Interviewer: The target is small ribosomal subunit protein bS20 from a member of the Planctomycetota, possibly one domain of it. The binder is an antibody Fv, a VH paired with a VL, and residue numbers simply count along each chain.
Target: MPNTSSASKRLRQNEKRRLLNRATRSNMRSTIRRVREAVENNDLETAKNEFKVAQKKLDRAAANNLIHKNAAARTKSRLNNLIKNAAQTA
Starting design: VH: EVQLVESGGGLVQPGGSLRLSCAASGFTVSDYLMHWVRQAPGKGLEWVASISDEELTISYADSVKGRFTISADTSKNTAYLQMNSLRAEDTAVYYCARAPHGSPTDEFTAGMAYWGQGTLVTVSS VL: DIQMTQSPSSLSASVGDRVTITCRASQSRLVRVAWYQQKPGSAPSLLIYSHSTLQSGVPSRFSGSRSGTDFTLTISSLQPEDFATYYCQQQSPTGRSTFGQGTKVEIK

Predicted structure:
Amino acid sequence: MPNTSSASKRLRQNEKRRLLNRATRSNMRSTIRRVREAVENNDLETAKNEFKVAQKKLDRAAANNLIHKNAAARTKSRLNNLIKNAAQTA
Amino acid sequence: EVQLVESGGGLVQPGGSLRLSCAASGFTVSDYLMHWVRQAPGKGLEWVASISDEELTISYADSVKGRFTISADTSKNTAYLQMNSLRAEDTAVYYCARAPHGSPTDEFTAGMAYWGQGTLVTVSS
Amino acid sequence: DIQMTQSPSSLSASVGDRVTITCRASQSRLVRVAWYQQKPGSAPSLLIYSHSTLQSGVPSRFSGSRSGTDFTLTISSLQPEDFATYYCQQQSPTGRSTFGQGTKVEIK
């Protein structure tokens, strides 16, 4: 148990960071889900708009080391291909 | 050589919990879409959950949503299925499976090219 | 969810027969289909993915095709090792998946 002001502050800051990272990851998953749902519903305009949002979030998360840059790149490529294939089928 | 080994199955009472593991070798788990599929005795196949990309893409069957959690640990090269609030109808052999190709094509190919041998979960009072 | 209605539920056939198994999807939009073989006591094995692409190591007597919402697995000349249960599987853009109920192919 920390008994110093510096140690107690560090513990509080670590918990705040952990909660923020968890919320950020959950927010990314929700945006990715919205792209996929828009594609399934053949709403390509929404899919493209949500994809732009997803790209920003994925790039930021990779830059902040929340996810590996390769995971961000793979996810962006998968979502882009999903939209392209849906547009060709429409 | 691609191998998947499931473990963690067993006998549990209704309402109980189990955690299944899928230890992977010959590939990196985070590079592929990974699946859990179950088969009740004498019945057909039922998809349970899928995961890819450091948990960025996660899907669940309606029958398990809210009770089961799929996850992966890249440092251990292992996928997991945490099963809570188990019911008799969850009794099945649980298979872990991997998509045929790595990113980015897996979502357009449909398929589970590599399977483990399965682990039996029995939920019985 | 997209339903996969597989038919027939079982069939009897002789070595050398042409066998056709059909899955009908409740919708055709953006459905991806795979086919599996399963023998008793074993995990399923992948035969066909992307409707018609043969998995590596699978004999060429297996083929897959699509017409609208109908997806078909064909075995051009049934062999003794082909007596098994066959499943179709679809995957949607949300990543959700369903299997058909299976077709048991038995020796006549």
How does this starting design sit?

Designer: It lies across helices of a protein rich in arginine. In the modelled pose, the heavy chain brings acids to that positive surface: H:D53 forms salt bridges with target R74 and R78, H:D31 pairs with R74, and H:D106 with R78. H:L56 reaches a greasy patch at target M28 and I67. The light chain covers the neighbouring stretch, where L:L30 rests on V39 and A86, and L:S92, L:P93 and L:T94 gather around E40. Every effect on binding described here comes from a structure prediction model, not from a laboratory test.

Interviewer: Start with H:S103Y, in the third heavy-chain loop. Is that variant better, worse or a tie?

Designer: A tie, by prediction, so the working design stays as it is. H:S103 rests against target R74. The tyrosine keeps that contact and extends to R78. An aromatic ring can lie well against arginine, but the added contact seems to bring no clear gain here.

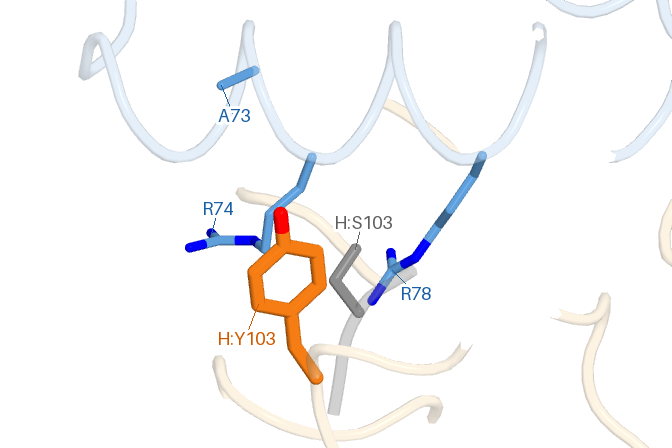
H:S103Y, with the old side chain in gray, the new one in orange and target residues A73, R74 and R78 in blue. Each close-up shows one of several predicted models, with close polar atoms joined by dashes; only those that persist from model to model count as bonds in the text.

Interviewer: Now suppose the working design acquires H:P104S, one residue along. Which direction would binding move?

Designer: Probably nowhere; the prediction is flat, and the proline stays. H:P104 only grazes target S77, R78 and N81, and the serine grazes the same three plus R74. Nearby, H:F108 loses its contact with L82. With so little contact at this position before or after, a small effect is unsurprising.

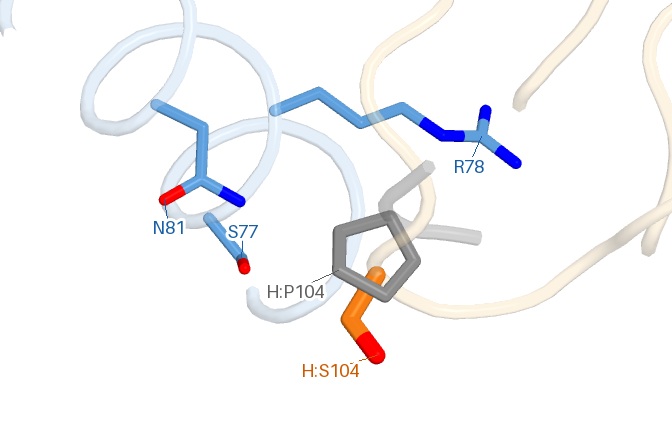
H:P104S, shown with target residues S77, R78 and N81.

Interviewer: Take two replacements together, H:L56R + H:P104I. Is the pair likely to strengthen binding?

Designer: No, it probably weakens it, and by a large margin. The working design is unchanged. H:L56 sits in the second heavy-chain loop against target M28 and I67, while H:P104 makes only light contact. With both replaced, the model no longer places the binder with confidence, so there are no new contacts to read. The arginine puts a positive charge where a greasy side chain was, near target R25 and R29, which may well hurt. Still, the pair cannot show which replacement does the damage.

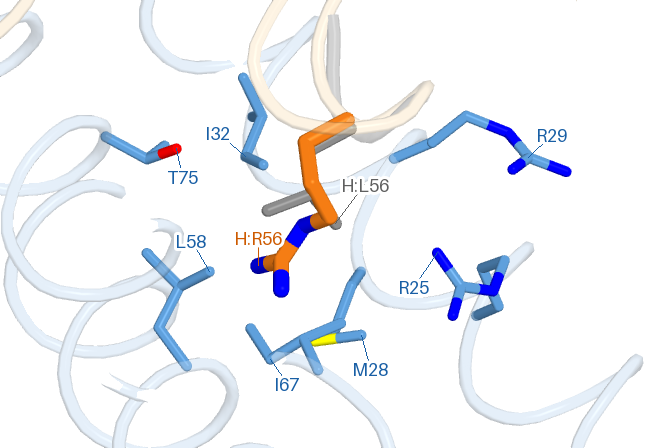
H:L56R, laid onto the earlier design's pose, with target residues R25, M28, R29, I32, L58, I67 and T75.

Interviewer: Moving to the light chain, L:P93A is in its third loop. Does the variant retain, exceed or fall short of the working design's binding?

Designer: It is expected to retain it, so the proline is kept. L:P93 packs against target V39, E40 and L82, and its backbone hydrogen-bonds to R36. The smaller alanine loses L82 but holds the other contacts, and its backbone adds a hydrogen bond to E40. Meanwhile L:S92 and L:T94 lose theirs to E40. The new backbone bond may partly offset those losses.

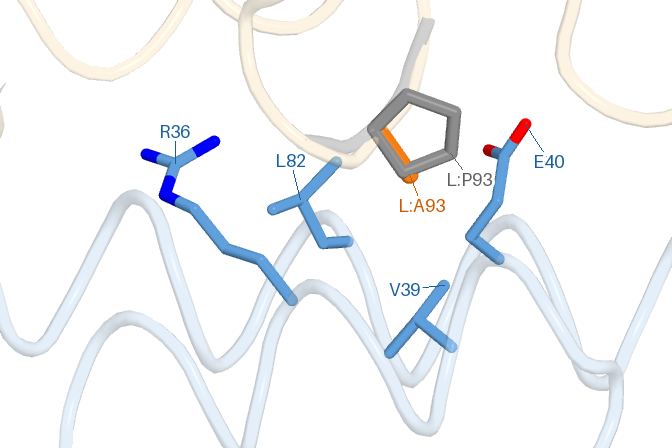
L:P93A, shown with target residues R36, V39, E40 and L82.

Interviewer: Does the H:E54L variant gain or lose affinity relative to the working design?

Designer: It is predicted to lose affinity, and the glutamate stays. H:E54 is in the second heavy-chain loop. Its side chain hydrogen-bonds to the backbone of target H68 and packs on A71, while its own backbone bonds to R25. The leucine merely brushes R25 and A71. A greasy side chain cannot replace the acid's hydrogen bond, and it gives up a negative charge beside arginine, which probably explains the drop.

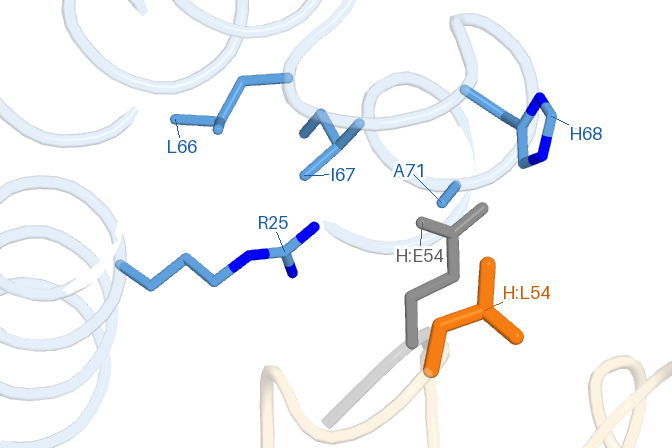
H:E54L, shown with target residues R25, L66, I67, H68 and A71.

Interviewer: For L:L30Q, in the first light-chain loop, would you say better, worse or a tie?

Designer: A predicted tie, and the leucine remains. L:L30 packs on target V39, A86 and T89. Glutamine keeps the first two, loses T89, and gains a side-chain hydrogen bond to the backbone of V39. Elsewhere, H:E107 picks up a salt bridge with R78. The likely reading is an even trade of greasy contact for polar contact.

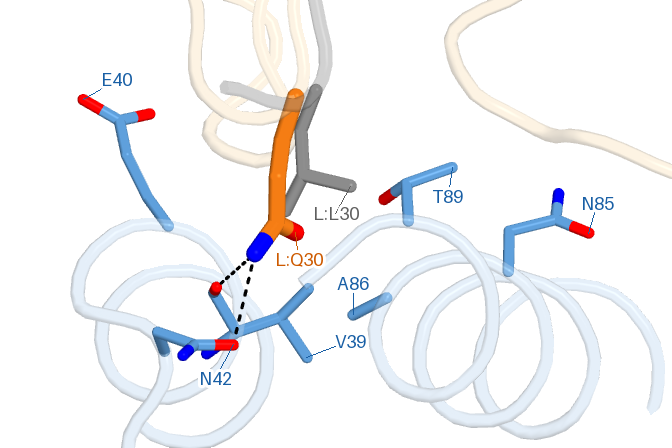
L:L30Q, shown with target residues V39, E40, N42, N85, A86 and T89.

Interviewer: If the working design takes on L:G95S, which way does binding go?

Designer: Upward, most likely, so this variant becomes the working design. L:G95 has no steady contact with the target, and the serine only grazes target R36. The other changes are on the heavy chain: H:L56 now reaches I32, H:T57 packs on R36, and H:F108 packs on R78. The serine's own contact is too slight to explain the gain, and why the heavy chain settles differently is not clear.

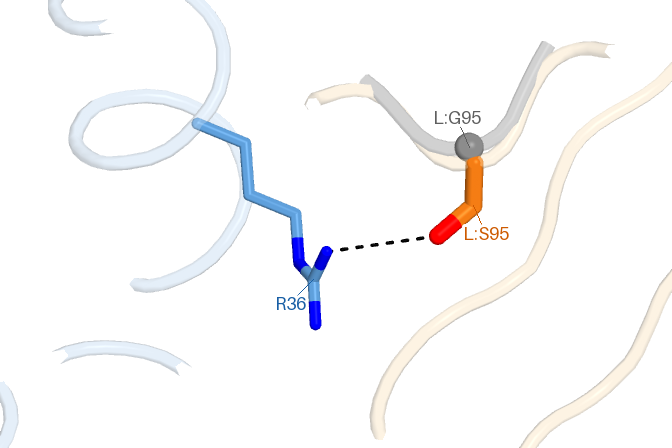
L:G95S, shown with target residue R36.

Interviewer: With L:S95 in place, is L:S92T likely to strengthen binding?

Designer: No, it probably weakens it, and the serine at 92 stays. In the current pose L:S92 lightly touches target E40, and the threonine does the same. The one listed loss is distant, where H:F108 no longer packs on R78. Threonine is slightly bulkier, but the contacts at this position do not explain the result.

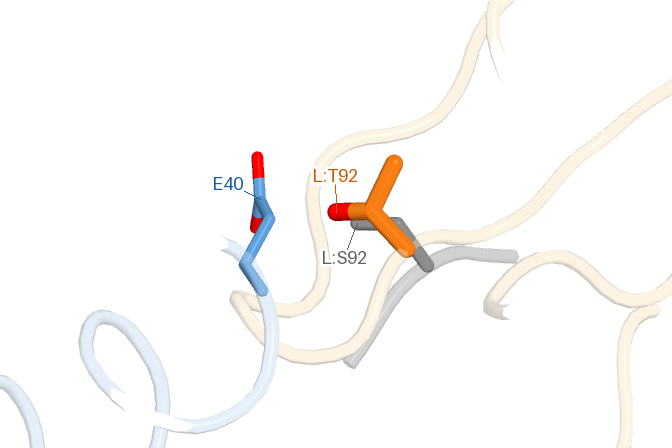
L:S92T, shown with target residue E40.

Interviewer: Back on the heavy chain, does H:D53L retain, exceed or fall short of the working design's binding?

Designer: It falls far short in the prediction, so the aspartate is kept. H:D53 forms salt bridges with both target R74 and R78. Leucine has no charge to offer either arginine, and the model finds no dependable placement for the variant. Losing that charge pairing is the likely cause.

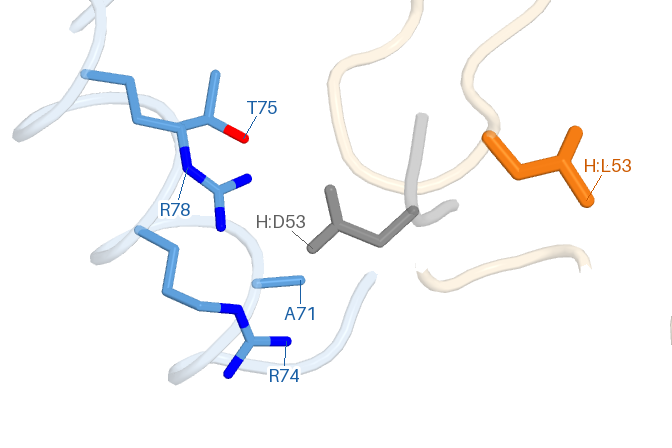
H:D53L, shown with target residues A71, R74, T75 and R78.

Interviewer: What about H:L56V: does it gain or lose affinity?

Designer: It is expected to lose affinity, and the leucine stays. In the working design, H:L56 packs on target M28, I32 and T75. Valine is shorter and keeps only M28. H:E54 also loses a salt bridge with R25, H:T57 its contact with R36, and H:F108 its contact with R78. The smaller side chain probably fills the greasy patch less well.

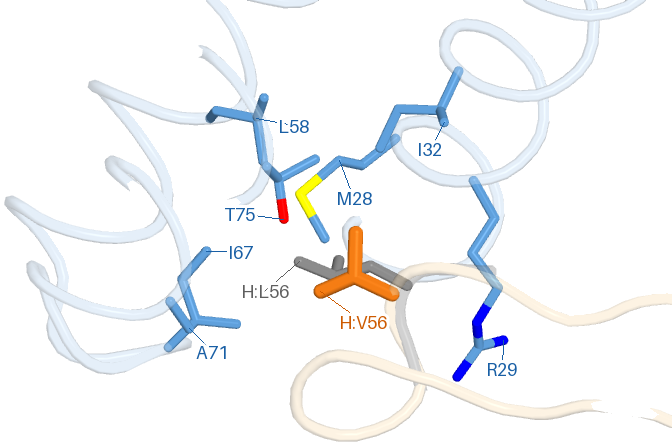
H:L56V, shown with target residues M28, R29, I32, L58, I67, A71 and T75.

Interviewer: Return to light-chain position 30, this time with L:L30K. Better, worse or a tie?

Designer: Worse, according to the model, so the leucine stays again. L:L30 now packs on target A86. The lysine turns to N42 instead, packing there and hydrogen-bonding to it, while neighbouring L:R29 loses its own contacts with N42. H:D31 gains a backbone hydrogen bond to R78, but H:F108 no longer packs on R78. The charged side chain seems to give up greasy contact for a polar one that L:R29 already supplies.

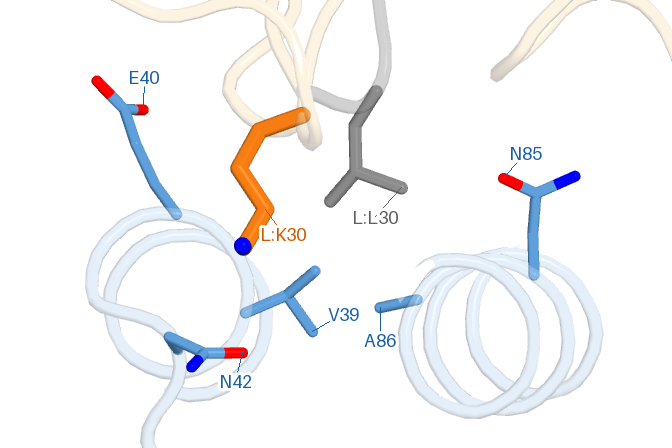
L:L30K, shown with target residues V39, E40, N42, N85 and A86.

Interviewer: Another pair, H:L56Q + L:R29N. Which direction would binding move?

Designer: Downward, most likely, and steeply. Neither replacement is carried forward. H:L56 packs on target M28, I32 and T75. L:R29 uses its side chain to hydrogen-bond to the backbones of V39 and E40 and to N42. The pair puts a polar side chain in the greasy spot and a shorter, uncharged one in place of the arginine, and the modelled pose is no longer reliable. Either change could contribute, but their shares cannot be separated.

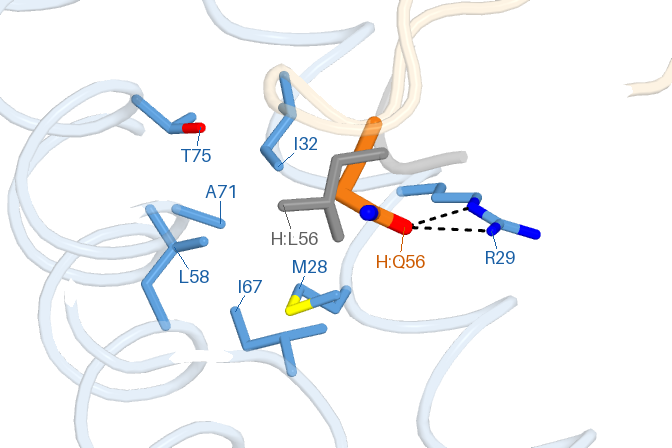
H:L56Q, shown with target residues M28, R29, I32, L58, I67, A71 and T75.

Interviewer: Is H:E54Y likely to strengthen binding?

Designer: No, it probably weakens it, and the glutamate stays. In the working design H:E54 has a salt bridge with target R25, a side-chain hydrogen bond to the backbone of H68, and packing on I67 and A71. Tyrosine keeps only A71. H:D53, H:E107 and H:F108 pick up contacts with T75, L82 and N85 respectively, yet the prediction still falls. As with leucine here, the missing acid is the likely reason.

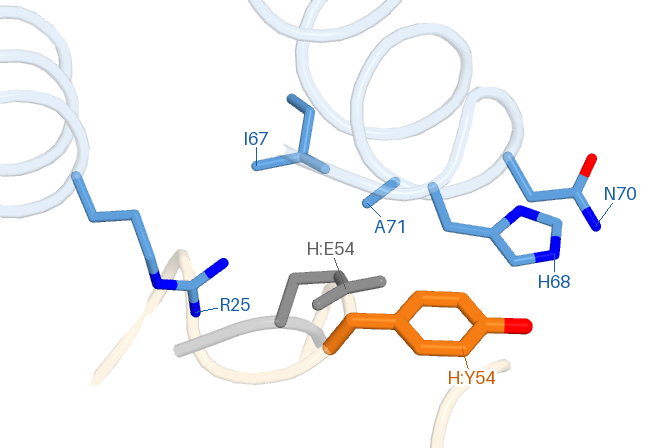
H:E54Y, shown with target residues R25, I67, H68, N70 and A71.

Interviewer: Now L:S95F, at the position that began as glycine. Does it retain, exceed or fall short?

Designer: It is predicted to exceed the working design, and so replaces it. L:S95 only grazes target R36, whereas the phenylalanine packs on it. H:E107 also gains a hydrogen bond to N85. There are costs: H:E54 loses I67 and the backbone of H68, and H:T57 loses R36. A broad aromatic ring against the arginine side chain plausibly outweighs them.

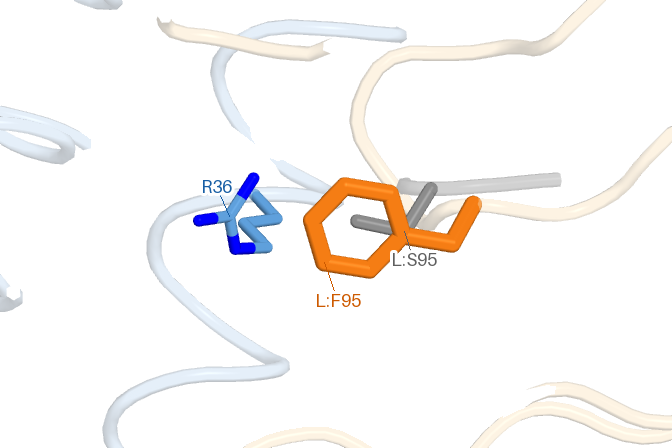
L:S95F, shown with target residue R36.

Interviewer: Next, H:D31K + H:L56G together. Does that variant gain or lose affinity?

Designer: It gains affinity in the prediction, and both replacements enter the working design. The contacts at the two positions do not explain it. H:D31 barely meets target R74, and the lysine places a like charge nearby. H:L56 gives up M28, I32 and T75, leaving a glycine that just grazes R29. Around them, H:E55 gains I32, H:S103 gains R74 and H:E107 gains packing on R78, though H:E107 loses its hydrogen bond to N85. Glycine may let the loop settle differently, but neither replacement can be credited alone.

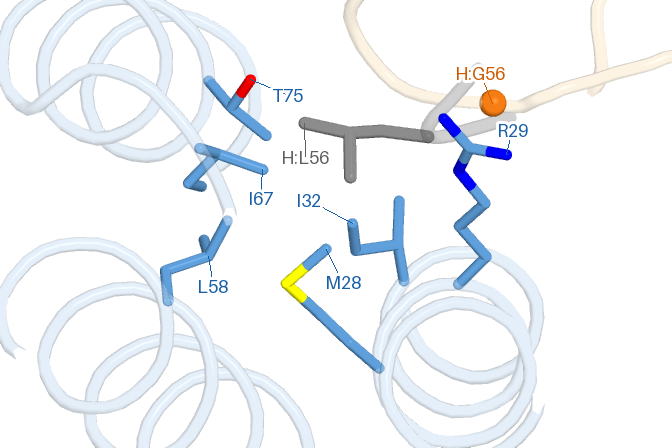
H:L56G, shown with target residues M28, R29, I32, L58, I67 and T75.

Interviewer: And L:F95Y: better, worse or a tie?

Designer: A tie, as modelled, so the phenylalanine stays. Tyrosine still packs on target R36 and adds a hydrogen bond to it, while H:F108 loses its contact with L82. Both side chains offer an aromatic ring to the arginine, which may be why they come out alike.

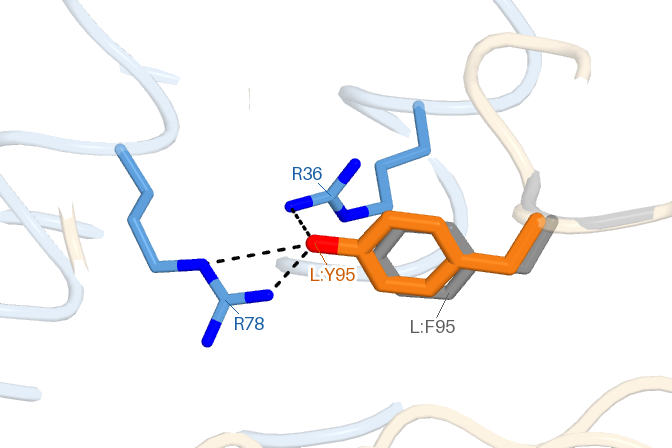
L:F95Y, shown with target residues R36 and R78.

Interviewer: So where does the working design end up?

Designer: It carries H:D31K, H:L56G and L:G95F, and is predicted to bind far better than the starting design. In its confident modelled pose, H:E54 forms salt bridges with target R74 and R78, H:E55 does so with R36 and R78, and L:F95 packs on R36.
Final design: VH: EVQLVESGGGLVQPGGSLRLSCAASGFTVSKYLMHWVRQAPGKGLEWVASISDEEGTISYADSVKGRFTISADTSKNTAYLQMNSLRAEDTAVYYCARAPHGSPTDEFTAGMAYWGQGTLVTVSS VL: DIQMTQSPSSLSASVGDRVTITCRASQSRLVRVAWYQQKPGSAPSLLIYSHSTLQSGVPSRFSGSRSGTDFTLTISSLQPEDFATYYCQQQSPTFRSTFGQGTKVEIK

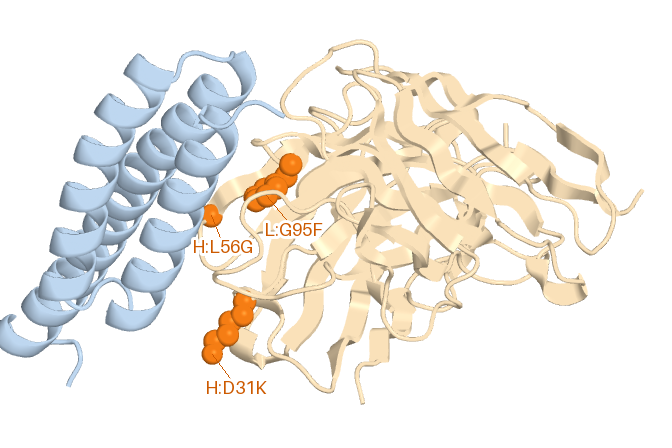
The whole final complex, with the target in pale blue, the binder in pale orange, and side chains that differ from the start as orange spheres.

Interviewer: What does this target want from a binder?

Designer: The predictions favor acids facing its arginines. H:D53 and H:E54 matter most clearly: leucine at 53 is strongly unfavorable, and neither leucine nor tyrosine replaces the glutamate at 54. Opposite target R36, L:95 favors an aromatic side chain, with phenylalanine and tyrosine about equal.

Around target V39 and A86, L:30 accepts leucine or glutamine, but lysine is best avoided. At L:92, near E40, serine is favored over threonine, for reasons the contacts leave open. L:P93 tolerates alanine, and H:S103 and H:P104 tolerate the single replacements tried, tyrosine and serine.

H:56 needs more caution. Valine alone is unfavorable, and arginine and glutamine appear only in pairs that fail badly in the model. Yet glycine succeeds alongside H:D31K, so a large greasy side chain is not strictly required there. Whether the glycine, the lysine or both bring that gain remains open, and the lysine is no reason to add positive charge elsewhere on this arginine-rich surface.